The target here is a DUF1508 domain-containing protein from Rhodococcus, and the awkward thing about its binding site is that it asks for three kinds of chemistry at once. There is a strand, Tyr57 to Asp61, that can pair with a strand from a binder. Beside it is a greasy patch built from Leu44 and Phe59. Around those sit charged and polar groups: Lys40 and Glu45 on a helix, and Glu64 and Glu65 in a loop. A binder has to bury the grease without leaving the charges unanswered.

Keep in mind that everything below, structures and binding outcomes alike, comes from computed predictions; nobody has measured any of it.

Target sequence: MTIPSLHTVRLYIARDGFRWHRKAANGRIVSESGEAYTTKGAALEGLSMSNRDTDNYTFIDDTEEQS

The starting point is a 94-residue minibinder: MAKRLTIELSKRTARRLRRLVRDVLRRAGGLDAEPLSSSPGFARYIKAASDYLARVVAKGDADEATRRAYDILSGYARILGRFPPKNVRFIVSD

Structure prediction before any mutation:
Amino acid sequence: MTIPSLHTVRLYIARDGFRWHRKAANGRIVSESGEAYTTKGAALEGLSMSNRDTDNYTFIDDTEEQS
Amino acid sequence: MAKRLTIELSKRTARRLRRLVRDVLRRAGGLDAEPLSSSPGFARYIKAASDYLARVVAKGDADEATRRAYDILSGYARILGRFPPKNVRFIVSD
């Protein structure tokens, strides 16, 4: 059995565009995007490049509000 | 320990992503529009759809809907590409 991820990386929609943050198990934000991204793909790319040091984090796509 | 990736989606996001992948693969002439029963299968389909759309966008005449699809699927493909498909798990939550 693998050790479960202790972090989550959450992609979400803010008023100024797409943003992400990474949280530790205790809920503390340990990293986050700087400026908002204009497209979802740009945010996913930035998130992927900024979070290269984890093998077992949970990625949460919380952007279904785009209608 | 093997590397793994867990992706959590709402029911709505999962439904929209599956439909998007299916629509793109049908456009590519693929017959792999079967319901996806496994996370590794879905990961492979996302990568395949993204690869197809990269070629379409490279031609320079893709419409807005195609460019949006590529934007989303290529973003996902970049994350997924760091892991063997067998190590990817999709979780659908309310």
């Amino acid at each position: 059995m693998t050790i479960p991820s202790l972090h989550t990386v959450r992609l979400y929609i803010a008023r100024d565009g797409f943003r992400w943050h990474r949280k530790a198990a205790n809920g503390r934000i340990v990293s986050e995007s700087g400026e908002a991204y204009t497209t979802k793909g740009a945010a996913l790319e930035g998130l992927s490049m900024s979070n290269r040091d984890t093998d077992n984090y949970t990625f949460i796509d919380d952007t279904e509000e785009q209608s | 320990m093997a590397k793994r990736l867990t992706i959590e989606l709402s029911k709505r996001t999962a439904r929209r992503l599956r439909r998007l992948v299916r629509d793109v693969l049908r456009r590519a002439g693929g017959l792999d529009a079967e319901p996806l029963s496994s996370s590794p299968g879905f990961a492979r389909y996302i990568k395949a759809a993204s690869d197809y759309l990269a070629r379409v966008v490279a031609k320079g005449d893709a419409d807005e809907a195609t460019r949006r699809a590529y934007d989303i699927l290529s973003g996902y493909a970049r994350i997924l590409g760091r892991f063997p498909p067998k190590n990817v798990r999709f979780i659908v939550s309310d």

In its modelled complex, the binder's first strand (residues 3 to 9) pairs with the target strand, with binder Thr6 and Glu8 making the backbone hydrogen bonds. Its first helix sits near the target's acidic loop, and its third helix covers the target's Leu44, Glu45 and Lys40. Each design below changes the current lead, which at first is this starting binder.

Design 1: histidine at position 76

Let's talk about histidine in place of Tyr76. It is predicted to hurt binding to the target, so the current lead stays. Tyr76, on the binder's third helix, rests on target Leu44 and Phe59 and hydrogen-bonds to target Asp61. With histidine, the model finds no interface it trusts, so there are no new contacts to read. Histidine is smaller and more polar than tyrosine, which probably suits a greasy patch less well.

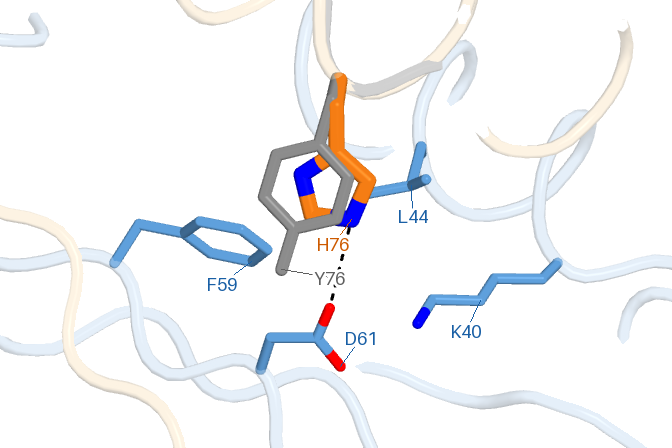
Histidine (orange) in place of the binder's Tyr76 (gray), with target residues Lys40, Leu44, Phe59 and Asp61 in blue. In every panel, a dashed line is a polar contact in that particular model; the description keeps to bonds found in a majority of the models.

Design 2: isoleucine at position 6

Isoleucine in place of Thr6 probably makes no difference to binding, by the model's reckoning, and is not carried forward. This residue is in the middle of the binder's first strand. Both versions touch target Thr58 and keep the backbone hydrogen bonds with target Phe59. Those bonds don't depend on the side chain, which likely explains the tolerance.

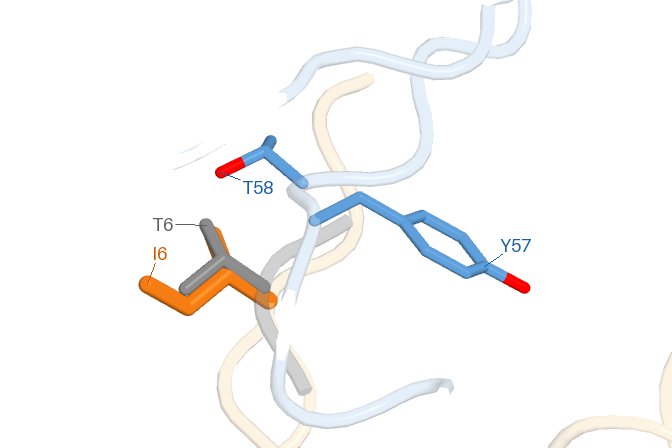
Isoleucine in place of the binder's Thr6, near target residues Tyr57 and Thr58.

Design 3: swaps at positions 8, 71 and 78

Scored aspartate in place of Glu8, glutamate in place of Asp71 and histidine in place of Arg78, all together. Verdict: a predicted loss, and the current lead stays. In the lead, Glu8 pairs through its backbone with target Phe59 and Asp61, Asp71 hydrogen-bonds around target Thr39 to Gly41, and Arg78 forms a salt bridge with target Glu45. The model can't place the triple variant reliably. Two of the swaps keep their charge and one gives up a full positive charge, but this design alone can't say which matters.

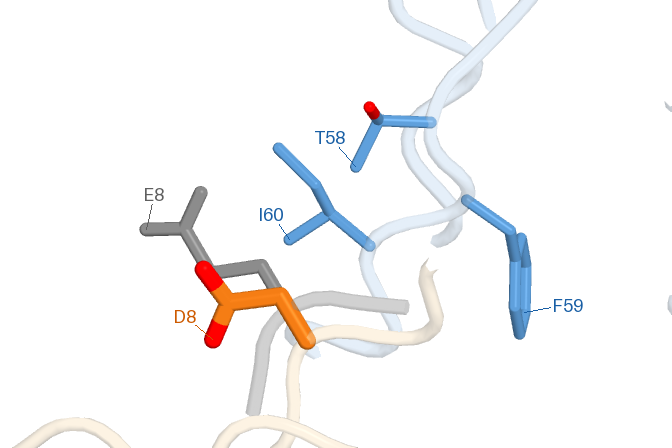
Aspartate in place of the binder's Glu8, one of this design's three swaps, near target residues Thr58, Phe59 and Ile60.

Design 4: swaps at positions 7, 10 and 16

If the binder is given leucine in place of Ile7, tyrosine in place of Ser10 and threonine in place of Arg16, it will likely bind the target worse. The current lead stays. Ile7 covers target Phe59 from the first strand, while Ser10 and Arg16 only graze the acidic loop around target Glu64. No dependable interface is predicted for the variant. Losing arginine's positive charge near acidic residues is one plausible cost, but the three swaps can't be separated here.

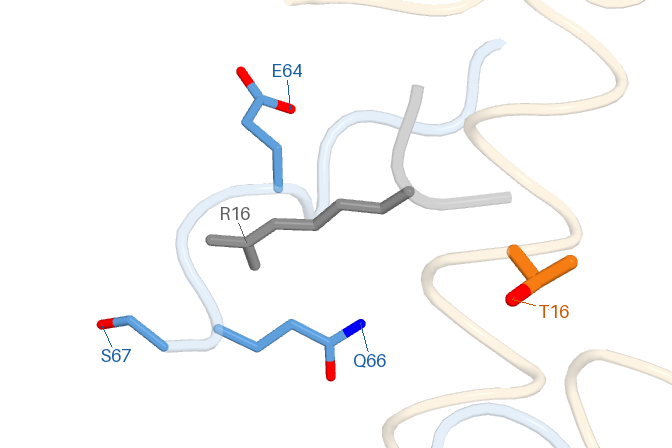
Threonine in place of the binder's Arg16, one of this design's three swaps, laid onto the earlier design's pose near target residues Glu64, Gln66 and Ser67.

Design 5: valine at position 72

With the current lead as the baseline, valine in place of Ile72 is predicted to keep affinity for the target where it was. It isn't carried forward. On the third helix, either side chain lies against target Lys40. Valine is only slightly smaller and just as nonpolar, so little probably changes. The model also shows binder Arg12 gaining a salt bridge with target Glu64, with no visible benefit in the ranking.

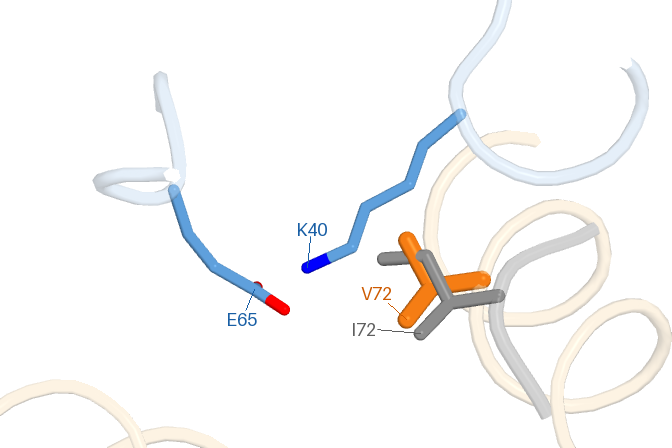
Valine in place of the binder's Ile72, near target residues Lys40 and Glu65.

Design 6: tyrosine at position 7

Let's talk about tyrosine in place of Ile7. It is predicted to hurt binding to the target badly, and the current lead stays. Ile7 is the first-strand residue that covers target Phe59. With tyrosine there, the model loses its grip on the interface altogether. Tyrosine is much bulkier than isoleucine and carries a polar hydroxyl, so a poor fit against Phe59 is the likely reason.

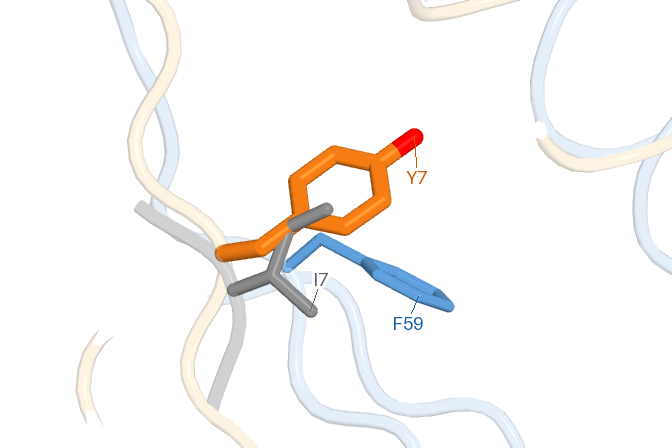
Tyrosine in place of the binder's Ile7, near target residue Phe59.

Design 7: lysine at position 4

Lysine in place of Arg4 probably makes no difference to binding, according to the prediction, and is left out of the lead. Position 4 is near the start of the first strand, and both side chains make only marginal contact with target Asp55. The positive charge is the same, and there is little contact to lose.

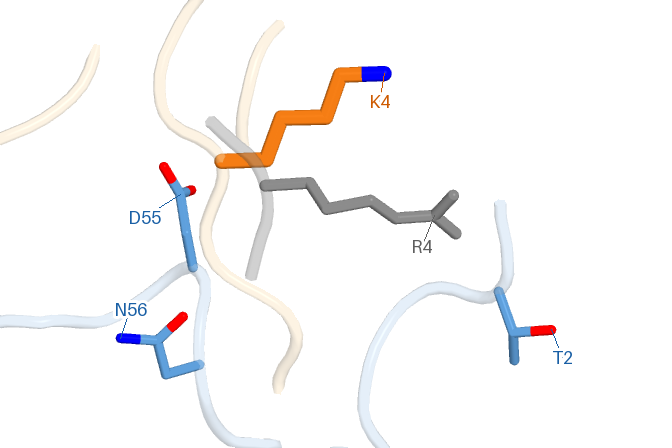
Lysine in place of the binder's Arg4, near target residues Thr2, Asp55 and Asn56.

Design 8: asparagine at position 76

Scored asparagine in place of Tyr76. Verdict: a large predicted loss, with the current lead unchanged. This is the third-helix residue from the first design, the one touching target Leu44 and Phe59 and hydrogen-bonding to target Asp61. Again no trustworthy interface comes back. Asparagine can hydrogen-bond, but it is small, polar and not aromatic, so it likely can't replace tyrosine's greasy contact.

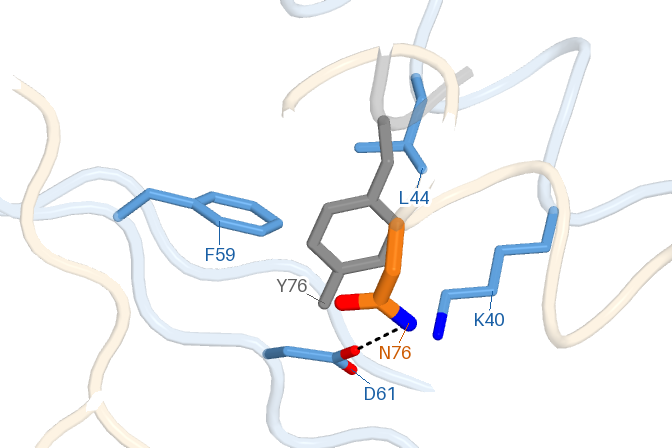
Asparagine in place of the binder's Tyr76, near target residues Lys40, Leu44, Phe59 and Asp61.

Design 9: glutamate at position 71

If the binder is given glutamate in place of Asp71, it will likely bind the target no differently. The swap isn't kept. Asp71, on the third helix, hydrogen-bonds to target Thr39 and to the backbone of target Lys40 and Gly41. Glutamate keeps only the contact with Gly41. Losing those bonds might be expected to cost something; small shifts nearby, such as binder Ile72 reaching target Leu44, may compensate, but the contacts don't settle it.

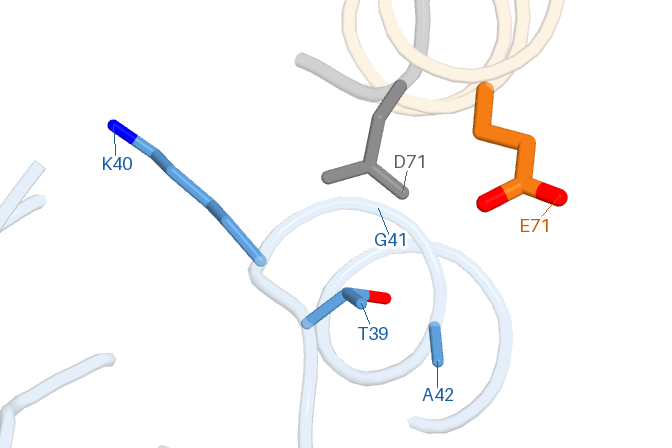
Glutamate in place of the binder's Asp71, near target residues Thr39, Lys40, Gly41 and Ala42.

Design 10: aspartate at position 8

With the current lead as the baseline, aspartate in place of Glu8 is expected to leave affinity for the target level, and it isn't carried forward. The first-strand backbone pairing with target Phe59 and Asp61 survives, as does the contact with Ile60. The charge is the same and the backbone does most of the work, which fits a neutral result. So neither this swap nor glutamate at 71 reproduces the third design's loss alone. That leaves histidine at 78, or the combination, as the suspect.

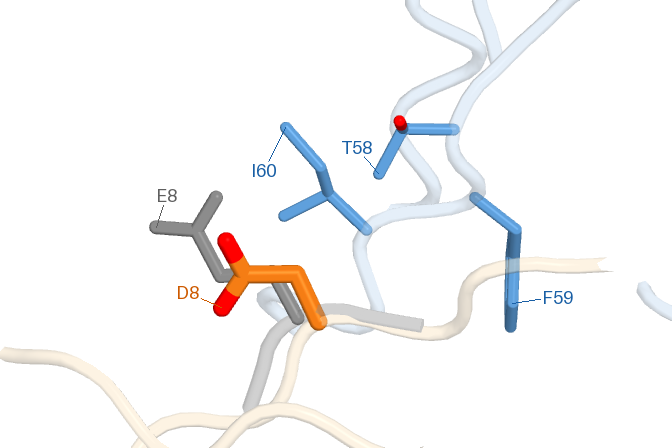
Aspartate in place of the binder's Glu8, near target residues Thr58, Phe59 and Ile60.

Design 11: asparagine at position 13

Let's talk about asparagine in place of Thr13. It is predicted to help binding to the target, and it joins the current lead. Thr13, on the first helix, simply rests against target Asp61. Asparagine's side chain hydrogen-bonds to the backbone of Asp61 and also touches target Glu64. A polar, uncharged side chain that can hydrogen-bond probably suits this spot.

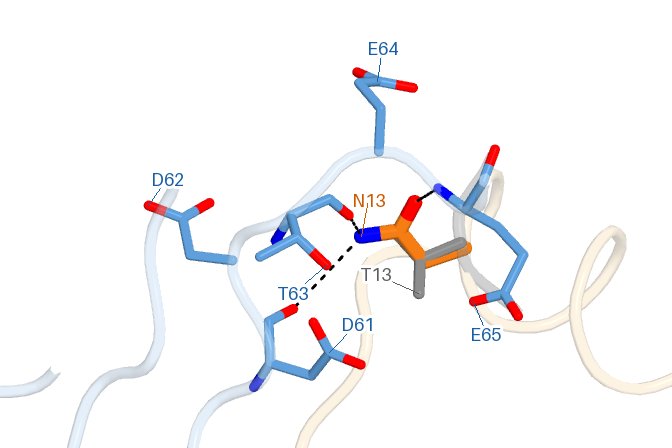
Asparagine in place of the binder's Thr13, near target residues Asp61, Asp62, Thr63, Glu64 and Glu65.

Design 12: alanine at position 78

Alanine in place of Arg78 probably improves binding, the model says, and is carried forward with asparagine at 13. The third-helix arginine had a salt bridge with target Glu45. Alanine gives that up, still touches Glu45, and its backbone hydrogen-bonds to target Ser48. Contacts along the first strand also rearrange. Why losing a salt bridge should help isn't clear from the contacts, though evidently the charge isn't essential here.

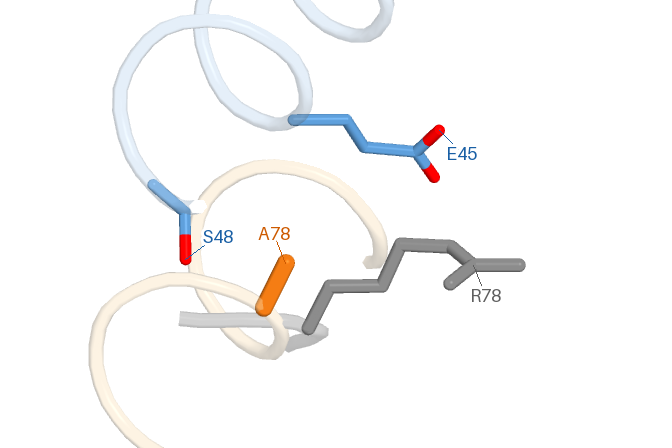
Alanine in place of the binder's Arg78, near target residues Glu45 and Ser48.

Design 13: leucine at position 79

Scored leucine in place of Ile79. Verdict: a predicted gain, and leucine joins the lead. Also on the third helix, Ile79 touches target Leu44, Leu47, Ser48 and Phe59, while leucine keeps only Ser48 and Phe59. Elsewhere, binder Phe83 picks up target Tyr57. The two side chains are equally greasy and the same size, so a nonpolar residue still fits, but the contact list doesn't explain the improvement.

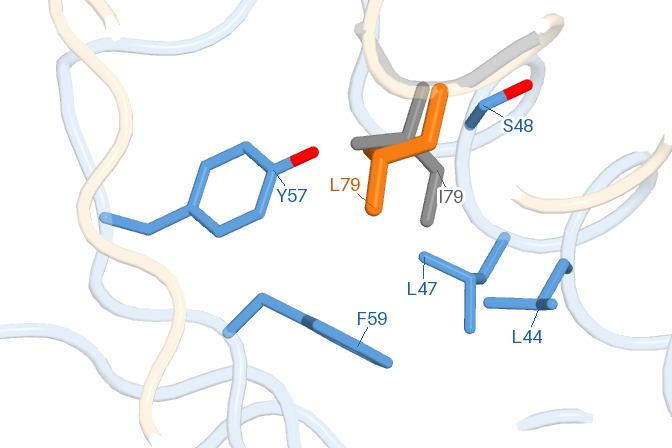
Leucine in place of the binder's Ile79, near target residues Leu44, Leu47, Ser48, Tyr57 and Phe59.

Design 14: asparagine at position 16

If the binder is given asparagine in place of Arg16, it will likely bind the target worse, so the current lead stays. In this lead, Arg16 on the first helix forms a salt bridge with target Glu65. Asparagine has no charge to offer and merely brushes target Glu64. Losing a positive charge beside an acidic loop is the likely cost.

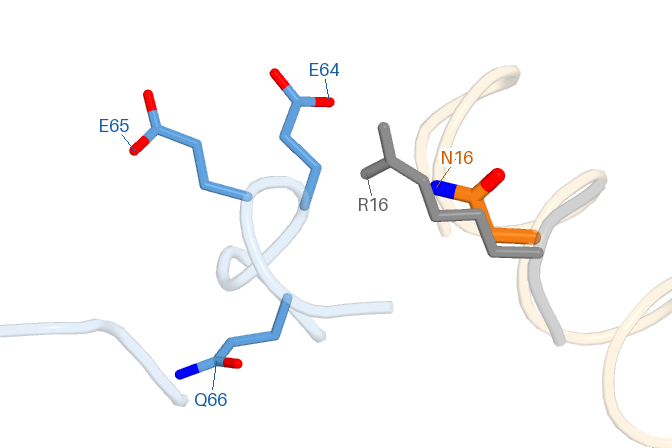
Asparagine in place of the binder's Arg16, near target residues Glu64, Glu65 and Gln66.

Design 15: swaps at positions 68, 76 and 82

With the current lead as the baseline, leucine in place of Arg68, serine in place of Tyr76 and threonine in place of Arg82 together are predicted to lower affinity for the target sharply. The lead stays. Arg68 has no steady target contact, and Arg82 lies against target Arg52, a like charge. Tyr76 still holds target Leu44, Phe59 and Asp61. The variant gets no reliable interface. Small, polar serine is the natural suspect, given histidine and asparagine there, but the trio doesn't prove it.

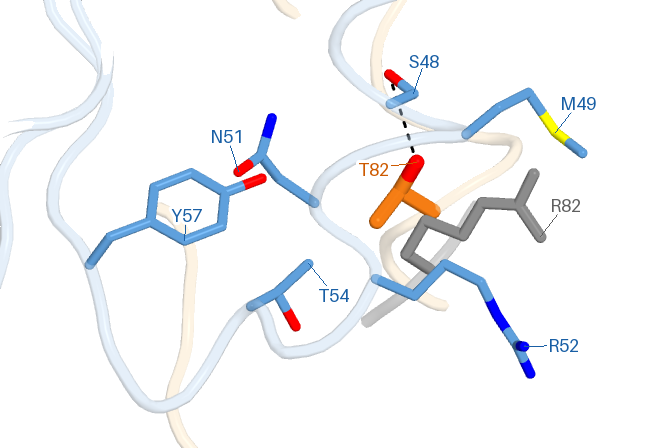
Threonine in place of the binder's Arg82, one of this design's three swaps, near target residues Ser48, Met49, Asn51, Arg52, Thr54 and Tyr57.

Design 16: swaps at positions 13, 71 and 82

Let's talk about leucine in place of Asn13, tyrosine in place of Asp71 and glutamine in place of Arg82. Together they are predicted to hurt binding to the target badly, and the current lead stays. Leucine touches target Asp61 and Glu64 but loses the hydrogen bond to Asp61's backbone. Tyrosine at 71 drops the hydrogen bonds to target Thr39, Lys40 and Gly41, and glutamine at 82 makes no steady contact. Lost polar contacts plausibly add up, though no single swap can be blamed.

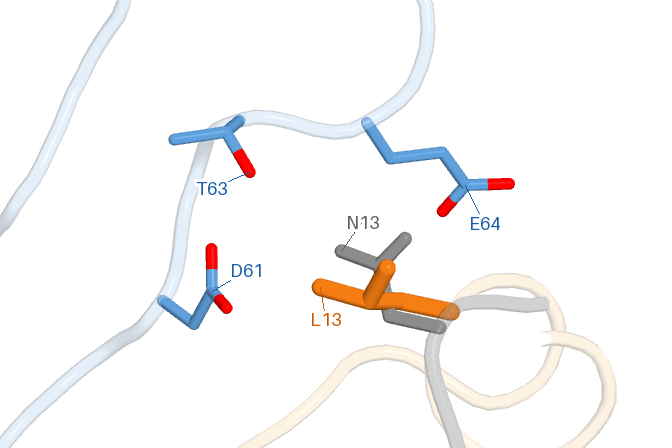
Leucine in place of the binder's Asn13, one of this design's three swaps, near target residues Asp61, Thr63 and Glu64.

Design 17: swaps at positions 8, 9 and 83

Arginine in place of Glu8, methionine in place of Leu9 and proline in place of Phe83 probably improve binding as a set, on the model's evidence, and all three are carried forward. On the first strand, arginine keeps the backbone pairing with target Phe59 and Asp61, and methionine still covers Asp61. Proline, in a loop, loses Phe83's contact with target Tyr57. Trading a negative charge for a positive one near acidic target residues may help, but the credit can't be divided.

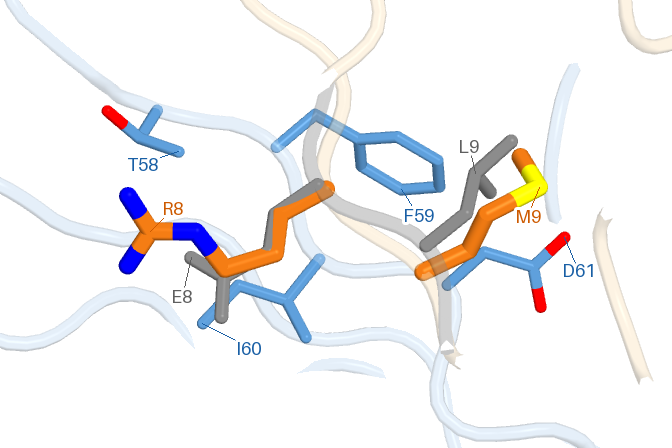
Arginine in place of the binder's Glu8 and methionine in place of its Leu9, near target residues Thr58, Phe59, Ile60 and Asp61.

Design 18: aspartate at position 10

Scored aspartate in place of Ser10. Verdict: neutral, as predicted, and not carried forward. Ser10, in the loop after the first strand, hydrogen-bonds to target Glu64. Aspartate puts a second negative charge beside it instead. That ought to be unfavorable, and the contacts don't show why the ranking holds steady.

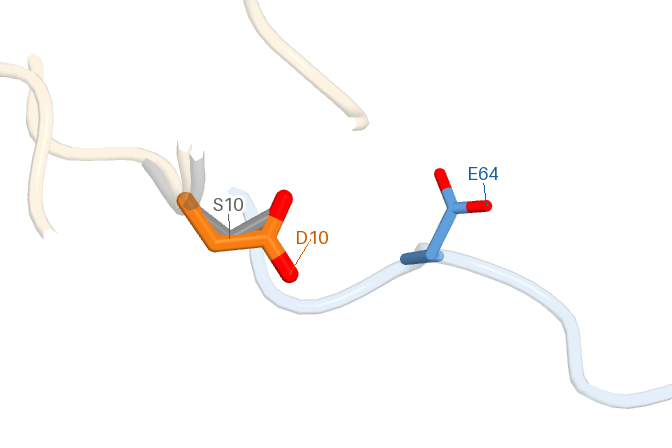
Aspartate in place of the binder's Ser10, near target residue Glu64.

Design 19: glutamine at position 12

If the binder is given glutamine in place of Arg12, it will likely bind the target no differently, and the lead stays as it is. The first-helix arginine only skims target Glu64 and Glu65, while glutamine settles against Glu64. A somewhat closer contact may offset the lost charge.

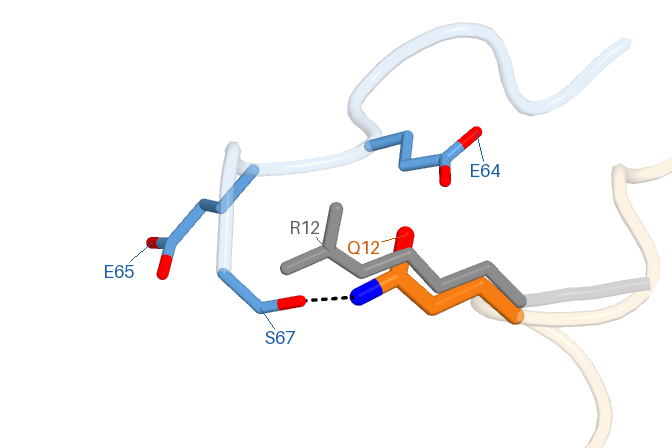
Glutamine in place of the binder's Arg12, near target residues Glu64, Glu65 and Ser67.

Where the lead ends up

The best design overall is the one from design 17, carrying Arg8, Met9, Asn13, Ala78, Leu79 and Pro83. It is predicted to bind far better than the starting binder, with a confidently modelled interface.

Final sequence: MAKRLTIRMSKRNARRLRRLVRDVLRRAGGLDAEPLSSSPGFARYIKAASDYLARVVAKGDADEATRRAYDILSGYAALLGRPPPKNVRFIVSD

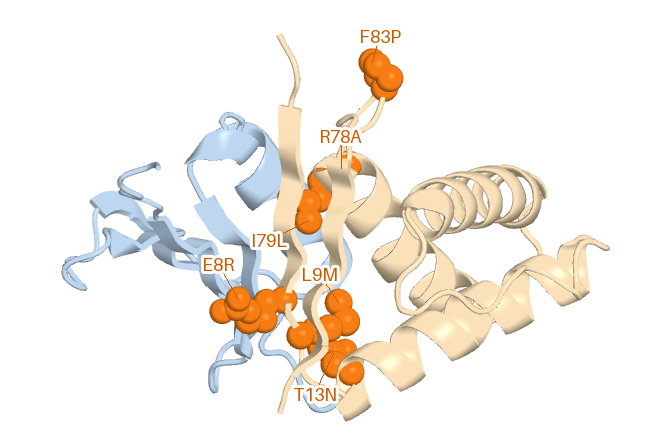
The whole final complex, with the target in pale blue, the binder in pale orange and the side chains that differ from the start as orange spheres.

What this target wants from a binder

The predictions favor a binder strand paired with target Phe59 and Asp61. Because the backbone does the pairing, positions 6 and 8 tolerate different side chains. Position 7 is fussier: keep isoleucine against Phe59 and avoid tyrosine. Leucine there is unresolved, since it was only tried in a losing trio.

Position 76 looks like the anchor. It wants tyrosine, which is aromatic enough for target Leu44 and Phe59 and polar enough for Asp61. Small or polar replacements are best avoided. Next to it, position 79 wants a greasy side chain, with leucine favored over isoleucine, and position 78 favors small alanine over arginine.

Near the acidic loop, keep a positive charge at position 16 to meet Glu65, and a side chain at 13 that can hydrogen-bond to the target's backbone, as asparagine does. Not every charge there counts, since position 12 accepts glutamine. At position 71, an acidic residue is the safe choice; tyrosine appears only in a losing combination. Arginine at 8 belongs to a winning set, so its own contribution remains open.